# A minibinder for an Altiarchaeales PIN domain protein

The target was a PIN domain-containing protein from unclassified Candidatus Altiarchaeales.

Target sequence: MYCLDASVVVNAFMADEEGYEYSRKLLEKIRSKNIQIVVPQIILPEISAAIARKKDDENLAISLVKAFVKIPDIKLIHIDENLAMFAAEIAAKYRTRGADSLYIAVALTHKVTLITLDKEQKDRGNKILKVITPKEELSTDKLYKELVVKE

Starting binder: QREREEEREREEELRRRRRQAFWDIFLSGIDSLFKGDDGGDKAAQRRITQRIDRGLELVADDLDDDDDD

Predicted starting complex, target first:
């Protein structure tokens, strides 16, 4: 089970951006391995805004978000007062941005690794929990295979 | 007992197929956005939007499973 930051999902859509192939491969791994994903509900407007800005198309953005929420592997965590206050404490203590703190709070509550492409979230979040990139997560299998092949 | 197990297996297969369908709708919609697209073709984006929306409709939300969460 993982927690995914919006940056990972958005990067998988952006074939003209560096590193998109790792984000895309991670989504394919999640699909093929039946891996469960937990995310705060704020991911929906974050994805929507990113698509709408890049493609200048409101309807496309909403339709992609509708498809995203239908994927059964994805559990959207409601942002209630307890979660919001926990995220506020994280943000205050570690100087994380508001949305970044919600992802960290969800990952901590569910005891899962946070996967992100946001360098600040990763650097600050690693003081609290395991925060890695899609490339790092995929490299666990490749690193084992690479070590065996090189030896 | 065997009949119940076979029914459970059929239901699991249907869930797996729906899961695959939703993933396919999502990922293929993304792929279509960048293949042969200069980023400004609104007709192509409208066709992709319509394909996504129709795909979601065809996989069908069960009304009994429709919740706001």
């Amino acid at each position: 089970m993982y927690c995914l930051d919006a940056s990972v999902v958005v990067n998988a859509f952006m074939a003209d951006e560096e590193g998109y192939e790792y984000s895309r491969k991670l989504l394919e791994k999640i699909r093929s391995k039946n891996i469960q994903i937990v995310v705060p509900q704020i991911i929906l407007p974050e994805i929507s805004a990113a698509i709408a800005r890049k493609k200048d198309d409101e309807n496309l953005a909403i339709s992609l978000v509708k498809a995203f929420v239908k994927i059964p592997d994805i559990k959207l965590i409601h942002i209630d007062e307890n979660l919001a206050m926990f995220a506020a404490e994280i943000a205050a203590k570690y100087r994380t941005r508001g949305a970044d703190s919600l992802y960290i709070a969800v990952a901590l509550t569910h005891k899962v690794t946070l996967i992100t492409l946001d360098k600040e979230q990763k650097d600050r979040g690693n003081k609290i929990l395991k925060v890695i990139t899609p490339k790092e997560e995929l490299s666990t299998d490749k690193l084992y295979k690479e070590l065996v092949v090189k030896e | 007992q065997r009949e119940r197990e076979e029914e459970r297996e059929r239901e699991e297969e249907l869930r797996r197929r729906r899961r695959q369908a939703f993933w396919d709708i999502f990922l293929s919609g993304i792929d279509s956005l960048f293949k042969g697209d200069d980023g400004g073709d609104k007709a192509a984006q409208r066709r992709i939007t319509q394909r996504i929306d129709r795909g979601l409709e065809l996989v069908a939300d069960d009304l009994d499973d429709d919740d706001d969460d």

All structures here were computer models, and the effects on binding were predicted by assessing those modelled interfaces, not measured.

## The binder's second helix

The first trial was I52→Y, in the binder's second helix, where the isoleucine lay against the target's S63 and L64. The mutation probably left the binder holding the target less tightly. The variant could not be placed on the target with confidence, so there were no new contacts to read. A tyrosine ring may have been too bulky for a spot so close to the target helix. The starting design remained the current lead.

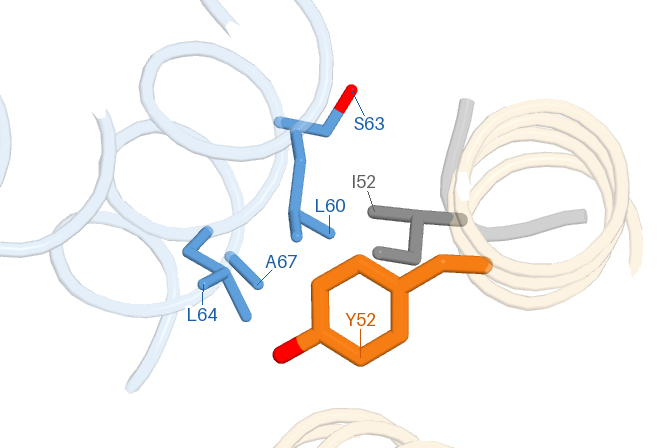
I52→Y near target L60, S63, L64 and A67, with the old side chain gray, the new one orange and target residues blue. The close-ups each come from a single predicted structure, whose polar contacts are dashed; the text follows the consensus of the predictions, so the two can differ.

One turn along came L56→F, replacing a leucine that rested on the target's K66 and A67. Relative to the current lead, predicted affinity was lowered, and the leucine stayed. Again no reliable binding arrangement emerged. Both side chains are hydrophobic, so the likelier problem was shape, a flat, rigid ring being harder to fit than a branched chain.

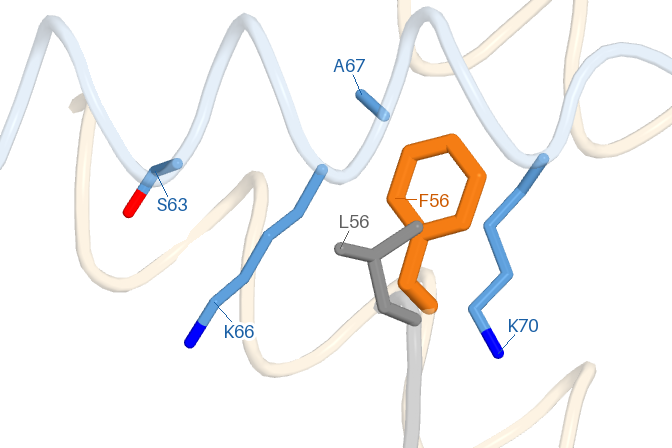
L56→F near target S63, K66, A67 and K70.

## The middle of the binder's first helix

F22→Y added a hydroxyl to a first-helix ring that packed against the target's K70 and I71. For this variant, binding probably improved, and it became the current lead. The tyrosine kept the same partners and showed no new hydrogen bond, so the contacts did not explain the gain. A polar tip may simply have suited a position beside a lysine, where water can reach.

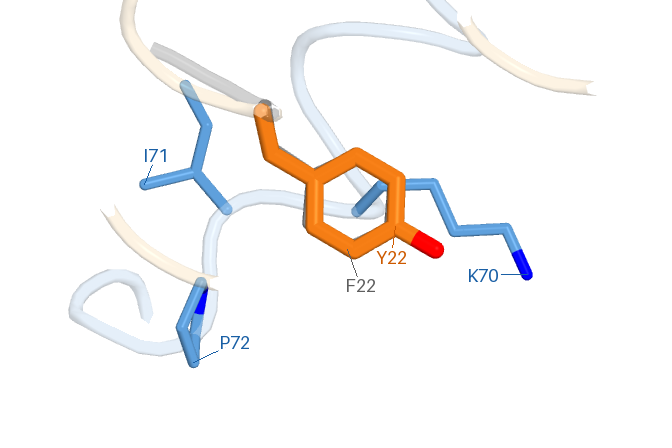
F22→Y near target K70, I71 and P72.

I25→F enlarged a binder residue that only grazed the target's A67. Applied to the current lead, it strongly disfavored binding in the prediction and was dropped. The phenylalanine found no lasting partner on the target, but contacts shifted farther along the helix. Binder F34 came off target F13 and M14, while binder I30 reached target R24 and binder L33 reached target F13. The ring may have disturbed how the helix sat, though these shifts hardly accounted for so large a loss.

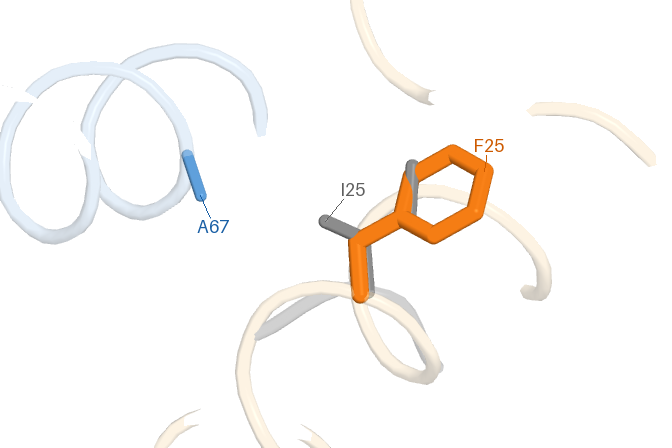
I25→F near target A67.

Next door, F26→R put a charge in place of a binder ring nestled among the target's F13, A67, F68 and I71. This probably left the binder gripping far less tightly, and the phenylalanine was retained. The model offered no trustworthy placement for the variant. Arginine would presumably have given up the ring's packing and paid heavily to bury its charge among nonpolar side chains.

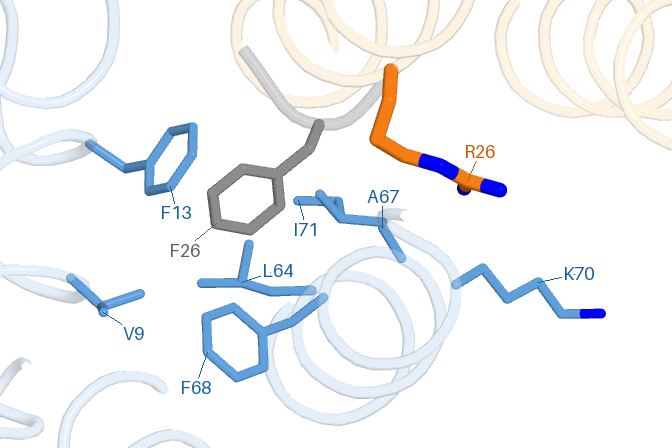
F26→R near target F13, L64, A67, F68 and I71.

## The polar edges

In the binder's second helix, Q45→D replaced a glutamine that hydrogen-bonded to the target's D57 and K55 backbone, and lay against K55, D57 and L60. Predicted affinity fell below that of the current lead, which kept its glutamine. The aspartate still touched target L60 and formed a salt bridge with K55, but it lost the hydrogen bonds and brought a negative charge close to D57. A neutral amide, able to donate hydrogen bonds, seemed the better match for this mixed patch.

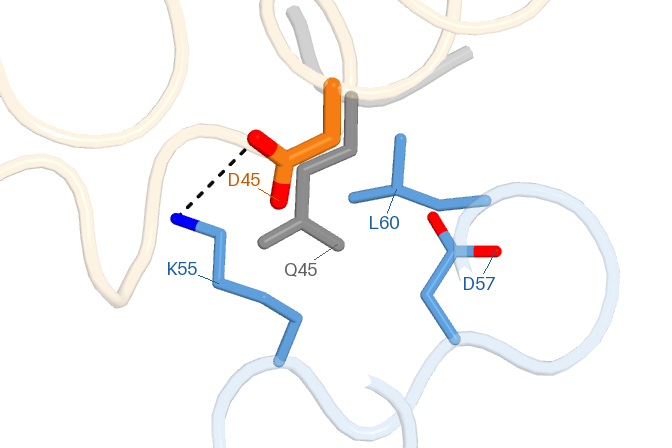
Q45→D near target K55, D57 and L60.

Back on the first helix, Q20→R changed a binder residue that just brushed the target's R31. Binding probably persisted about unchanged, and the mutation was not taken up. The arginine was equally marginal to target R31, and may have had room to keep the like charges apart.

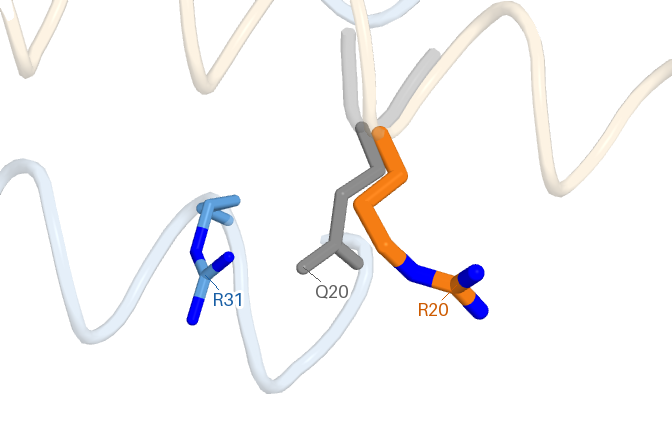
Q20→R near target R31.

R19→E reversed the charge of a well-connected first-helix residue. The arginine formed a salt bridge with the target's D73, hydrogen-bonded to N34 and the R31 backbone, and packed along N34, P72 and D73. The mutation was predicted to disfavor binding, so the arginine stayed. Glutamate kept only the contact with target P72. Binder Q20 picked up a hydrogen bond to target N34, and binder W23 and F26 reached target I74 and L64, respectively. These additions apparently could not replace a positive hydrogen-bond donor facing an acidic loop.

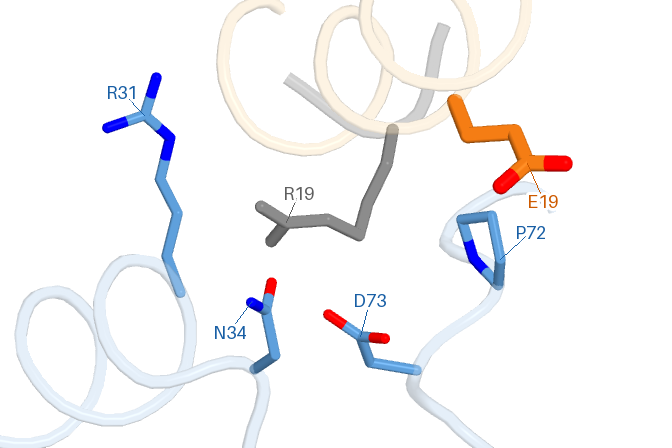
R19→E near target R31, N34, P72 and D73.

Q20→A trimmed the binder glutamine that skimmed target R31. This probably left the binder holding on about as tightly, and the current lead stood. Alanine made no persistent contact with the target, suggesting that the glutamine had contributed little.

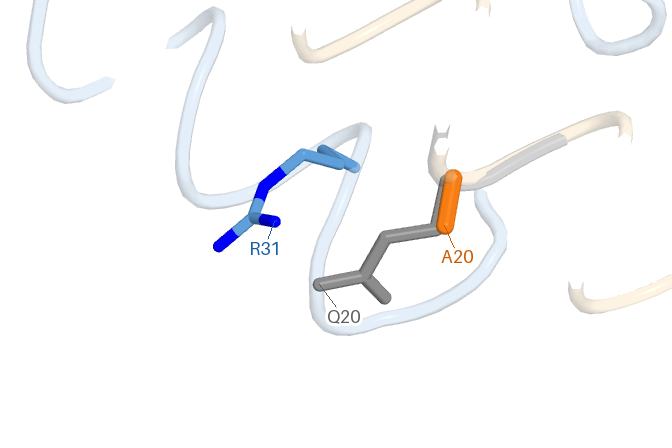
Q20→A near target R31.

Q20→E put an acid at the same binder position, on the fringe of target R31. Predicted affinity was neither appreciably raised nor lowered, and the glutamine was kept. The glutamate did form a salt bridge with target R31. Exposed ion pairs often barely repay the water they displace, and this arginine already had binder D24 as a partner, which may explain why basic, acidic and small residues all fared alike here.

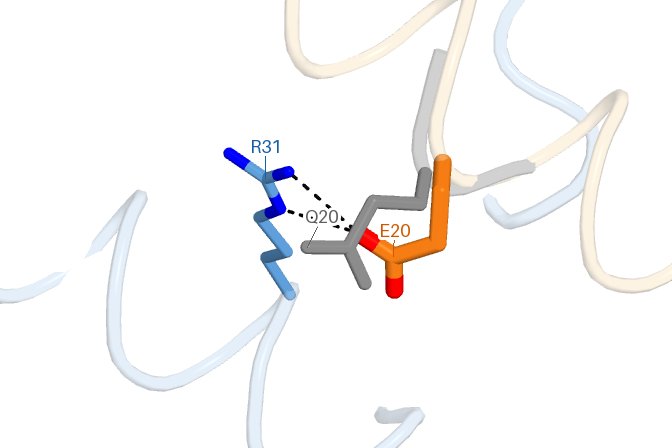
Q20→E near target R31.

## The two ends of the first helix's binding face

F34→A removed a ring at the C-terminal end of the binder's first helix, where it touched the target's F13, M14, A15 and K55. For this variant, binding probably improved, and it became the current lead, carrying Y22 with it. The alanine sat against target F13 and Y20. Meanwhile binder L33 gained target F13 and I51, and binder F26 gained target L64. One reading was that the ring, for all its contacts, had kept the helix from settling against the target.

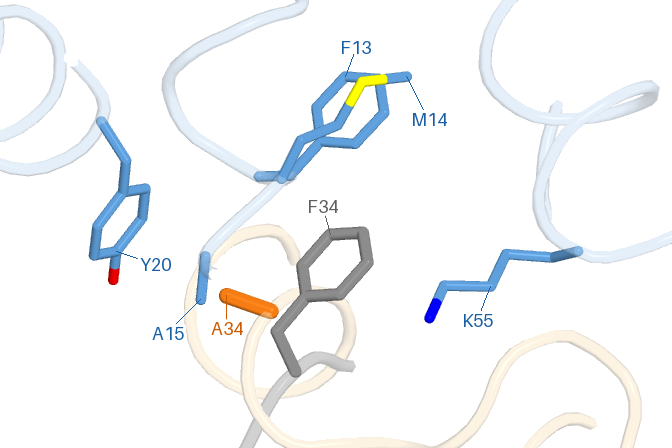
F34→A near target F13, M14, A15, Y20 and K55.

At the other end of that face, R18→K exchanged a binder arginine that had no stable contact with the target. The mutation was essentially binding-neutral in the prediction and was not carried forward. Lysine preserved the charge and likewise stayed clear of the target. The distant contact between binder L33 and target I51 disappeared, apparently at little cost.

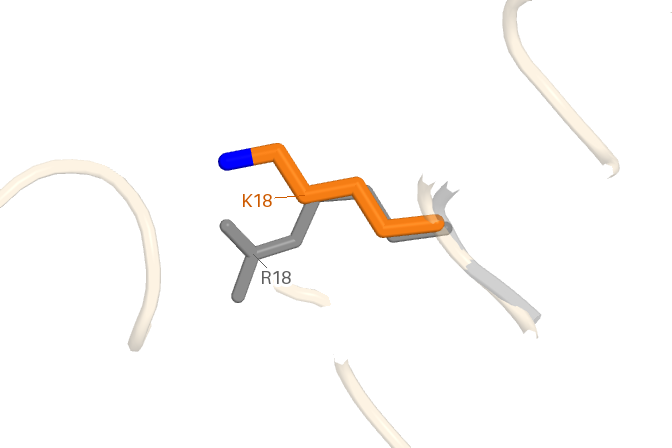
R18→K, with no target residue close enough to be drawn.

R19→Q put a neutral amide in place of the binder arginine that engaged the target's R31 backbone, N34, P72 and D73. It probably weakened the binder's hold, and the current lead was unchanged. Glutamine still lay against target P72 and D73 and hydrogen-bonded to D73, but the salt bridge and the bonds to R31 and N34 were gone. Repulsion therefore seemed unlikely to be the whole story with glutamate, since arginine's own charge and reach appeared to matter.

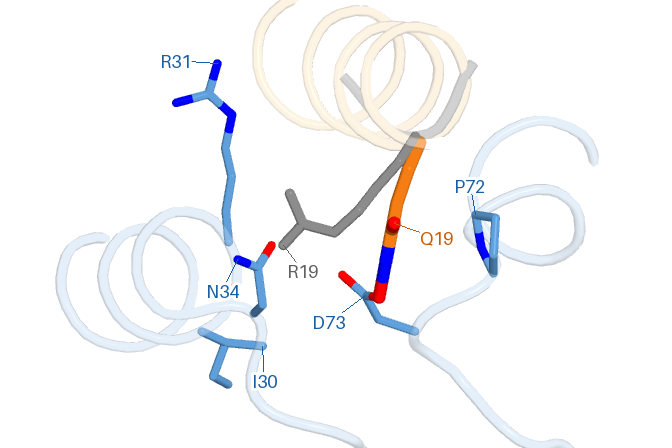
R19→Q near target I30, R31, N34, P72 and D73.

L33→I moved the branch point of a first-helix leucine that packed among the target's F13, I51, K55, L60 and L64, and whose backbone hydrogen-bonded to K55. Predicted affinity stayed about level with the current lead, which kept its leucine. Isoleucine held the same packing partners except target L64, which binder F26 also lost. The backbone bonds from binder residues 33 and 36 to target K55 disappeared, while binder A34 gained a backbone bond to target A15 and binder Q45 leaned on K55. The gains and losses may have roughly cancelled.

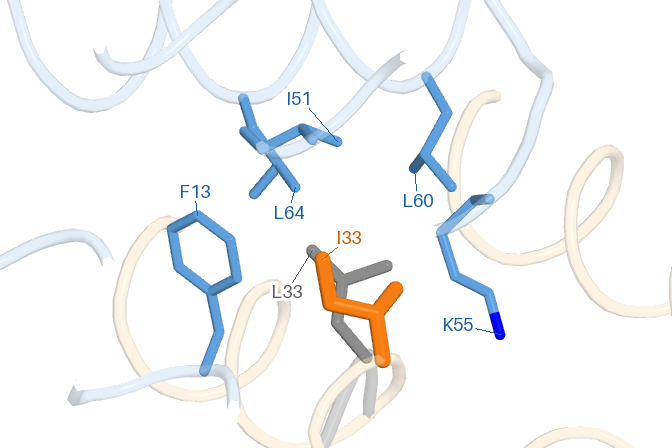
L33→I near target F13, I51, K55, L60 and L64.

R19→Y placed an aromatic ring where the binder's arginine bonded to the target's D73, N34 and R31 backbone. Binding probably deteriorated for this variant, and it was set aside. Tyrosine lay against target N34 and D73 and hydrogen-bonded to the target's I30 backbone. Binder W23 gained contact with target L27 but lost its hydrogen bond to D73. Like glutamate and glutamine, tyrosine could not reproduce the arginine's salt bridge and hydrogen bonds, the likely common cause of their losses.

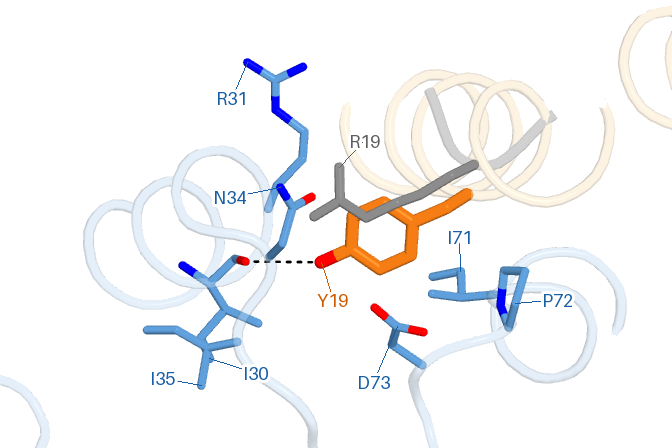
R19→Y near target I30, R31, N34, P72 and D73.

## The second helix beside target S63

D53→M replaced a second-helix aspartate of the binder that hydrogen-bonded to the target's S63. Applied to the current lead, it was predicted to be roughly binding-neutral, and the aspartate stayed. Methionine lay against target S63 and K66, so modest packing seemed to substitute for the hydrogen bond.

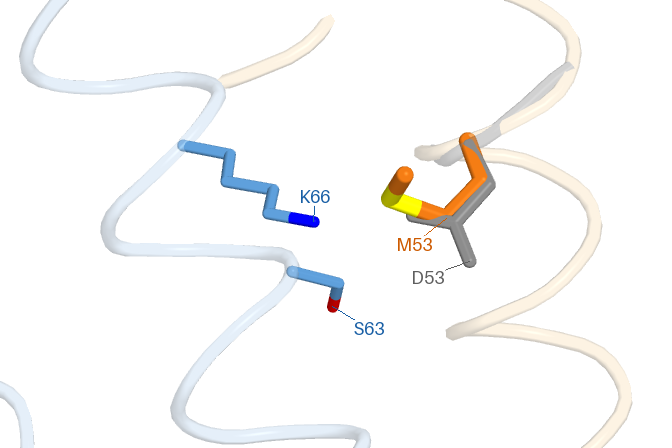
D53→M near target S63 and K66.

## What this target wants from a binder

The best design overall carried F22→Y and F34→A. Its interface was modelled with confidence, and it was predicted to bind far better than the starting design.

Final binder: QREREEEREREEELRRRRRQAYWDIFLSGIDSLAKGDDGGDKAAQRRITQRIDRGLELVADDLDDDDDD

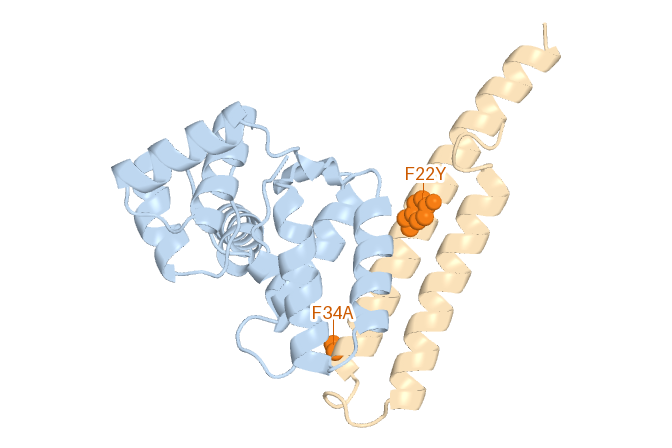
The whole final complex, with the target pale blue, the binder pale orange and the side chains that differ from the start as orange spheres.

The predictions favored a hydrophobic face on the binder's first helix, with phenylalanine at 26 against target L64, A67, F68 and I71, and leucine or isoleucine at 33 against target F13, I51 and L60. Tyrosine was preferred to phenylalanine at binder position 22, and alanine to phenylalanine at 34. On the second helix, binder I52 and L56 suited the target's stretch from S63 to A67.

Around this core, the predictions favored arginine at binder position 19, facing target N34 and D73, and glutamine at 45, facing target K55 and D57. Binder positions 18, 20 and 53 tolerated the changes tried. Binder W23, L27 and I30 supplied further packing, and binder D24, D31, D38 and K42 paired with target R31, R24, K54/K55 and D56, respectively, though none was tested by mutation.

The changes to avoid, by these predictions, were arginine at binder position 26, the aromatic rings tried at 25, 52 and 56, aspartate at 45, and giving up the arginine at 19. Neither a larger side chain nor an extra salt bridge was enough in itself to improve predicted binding.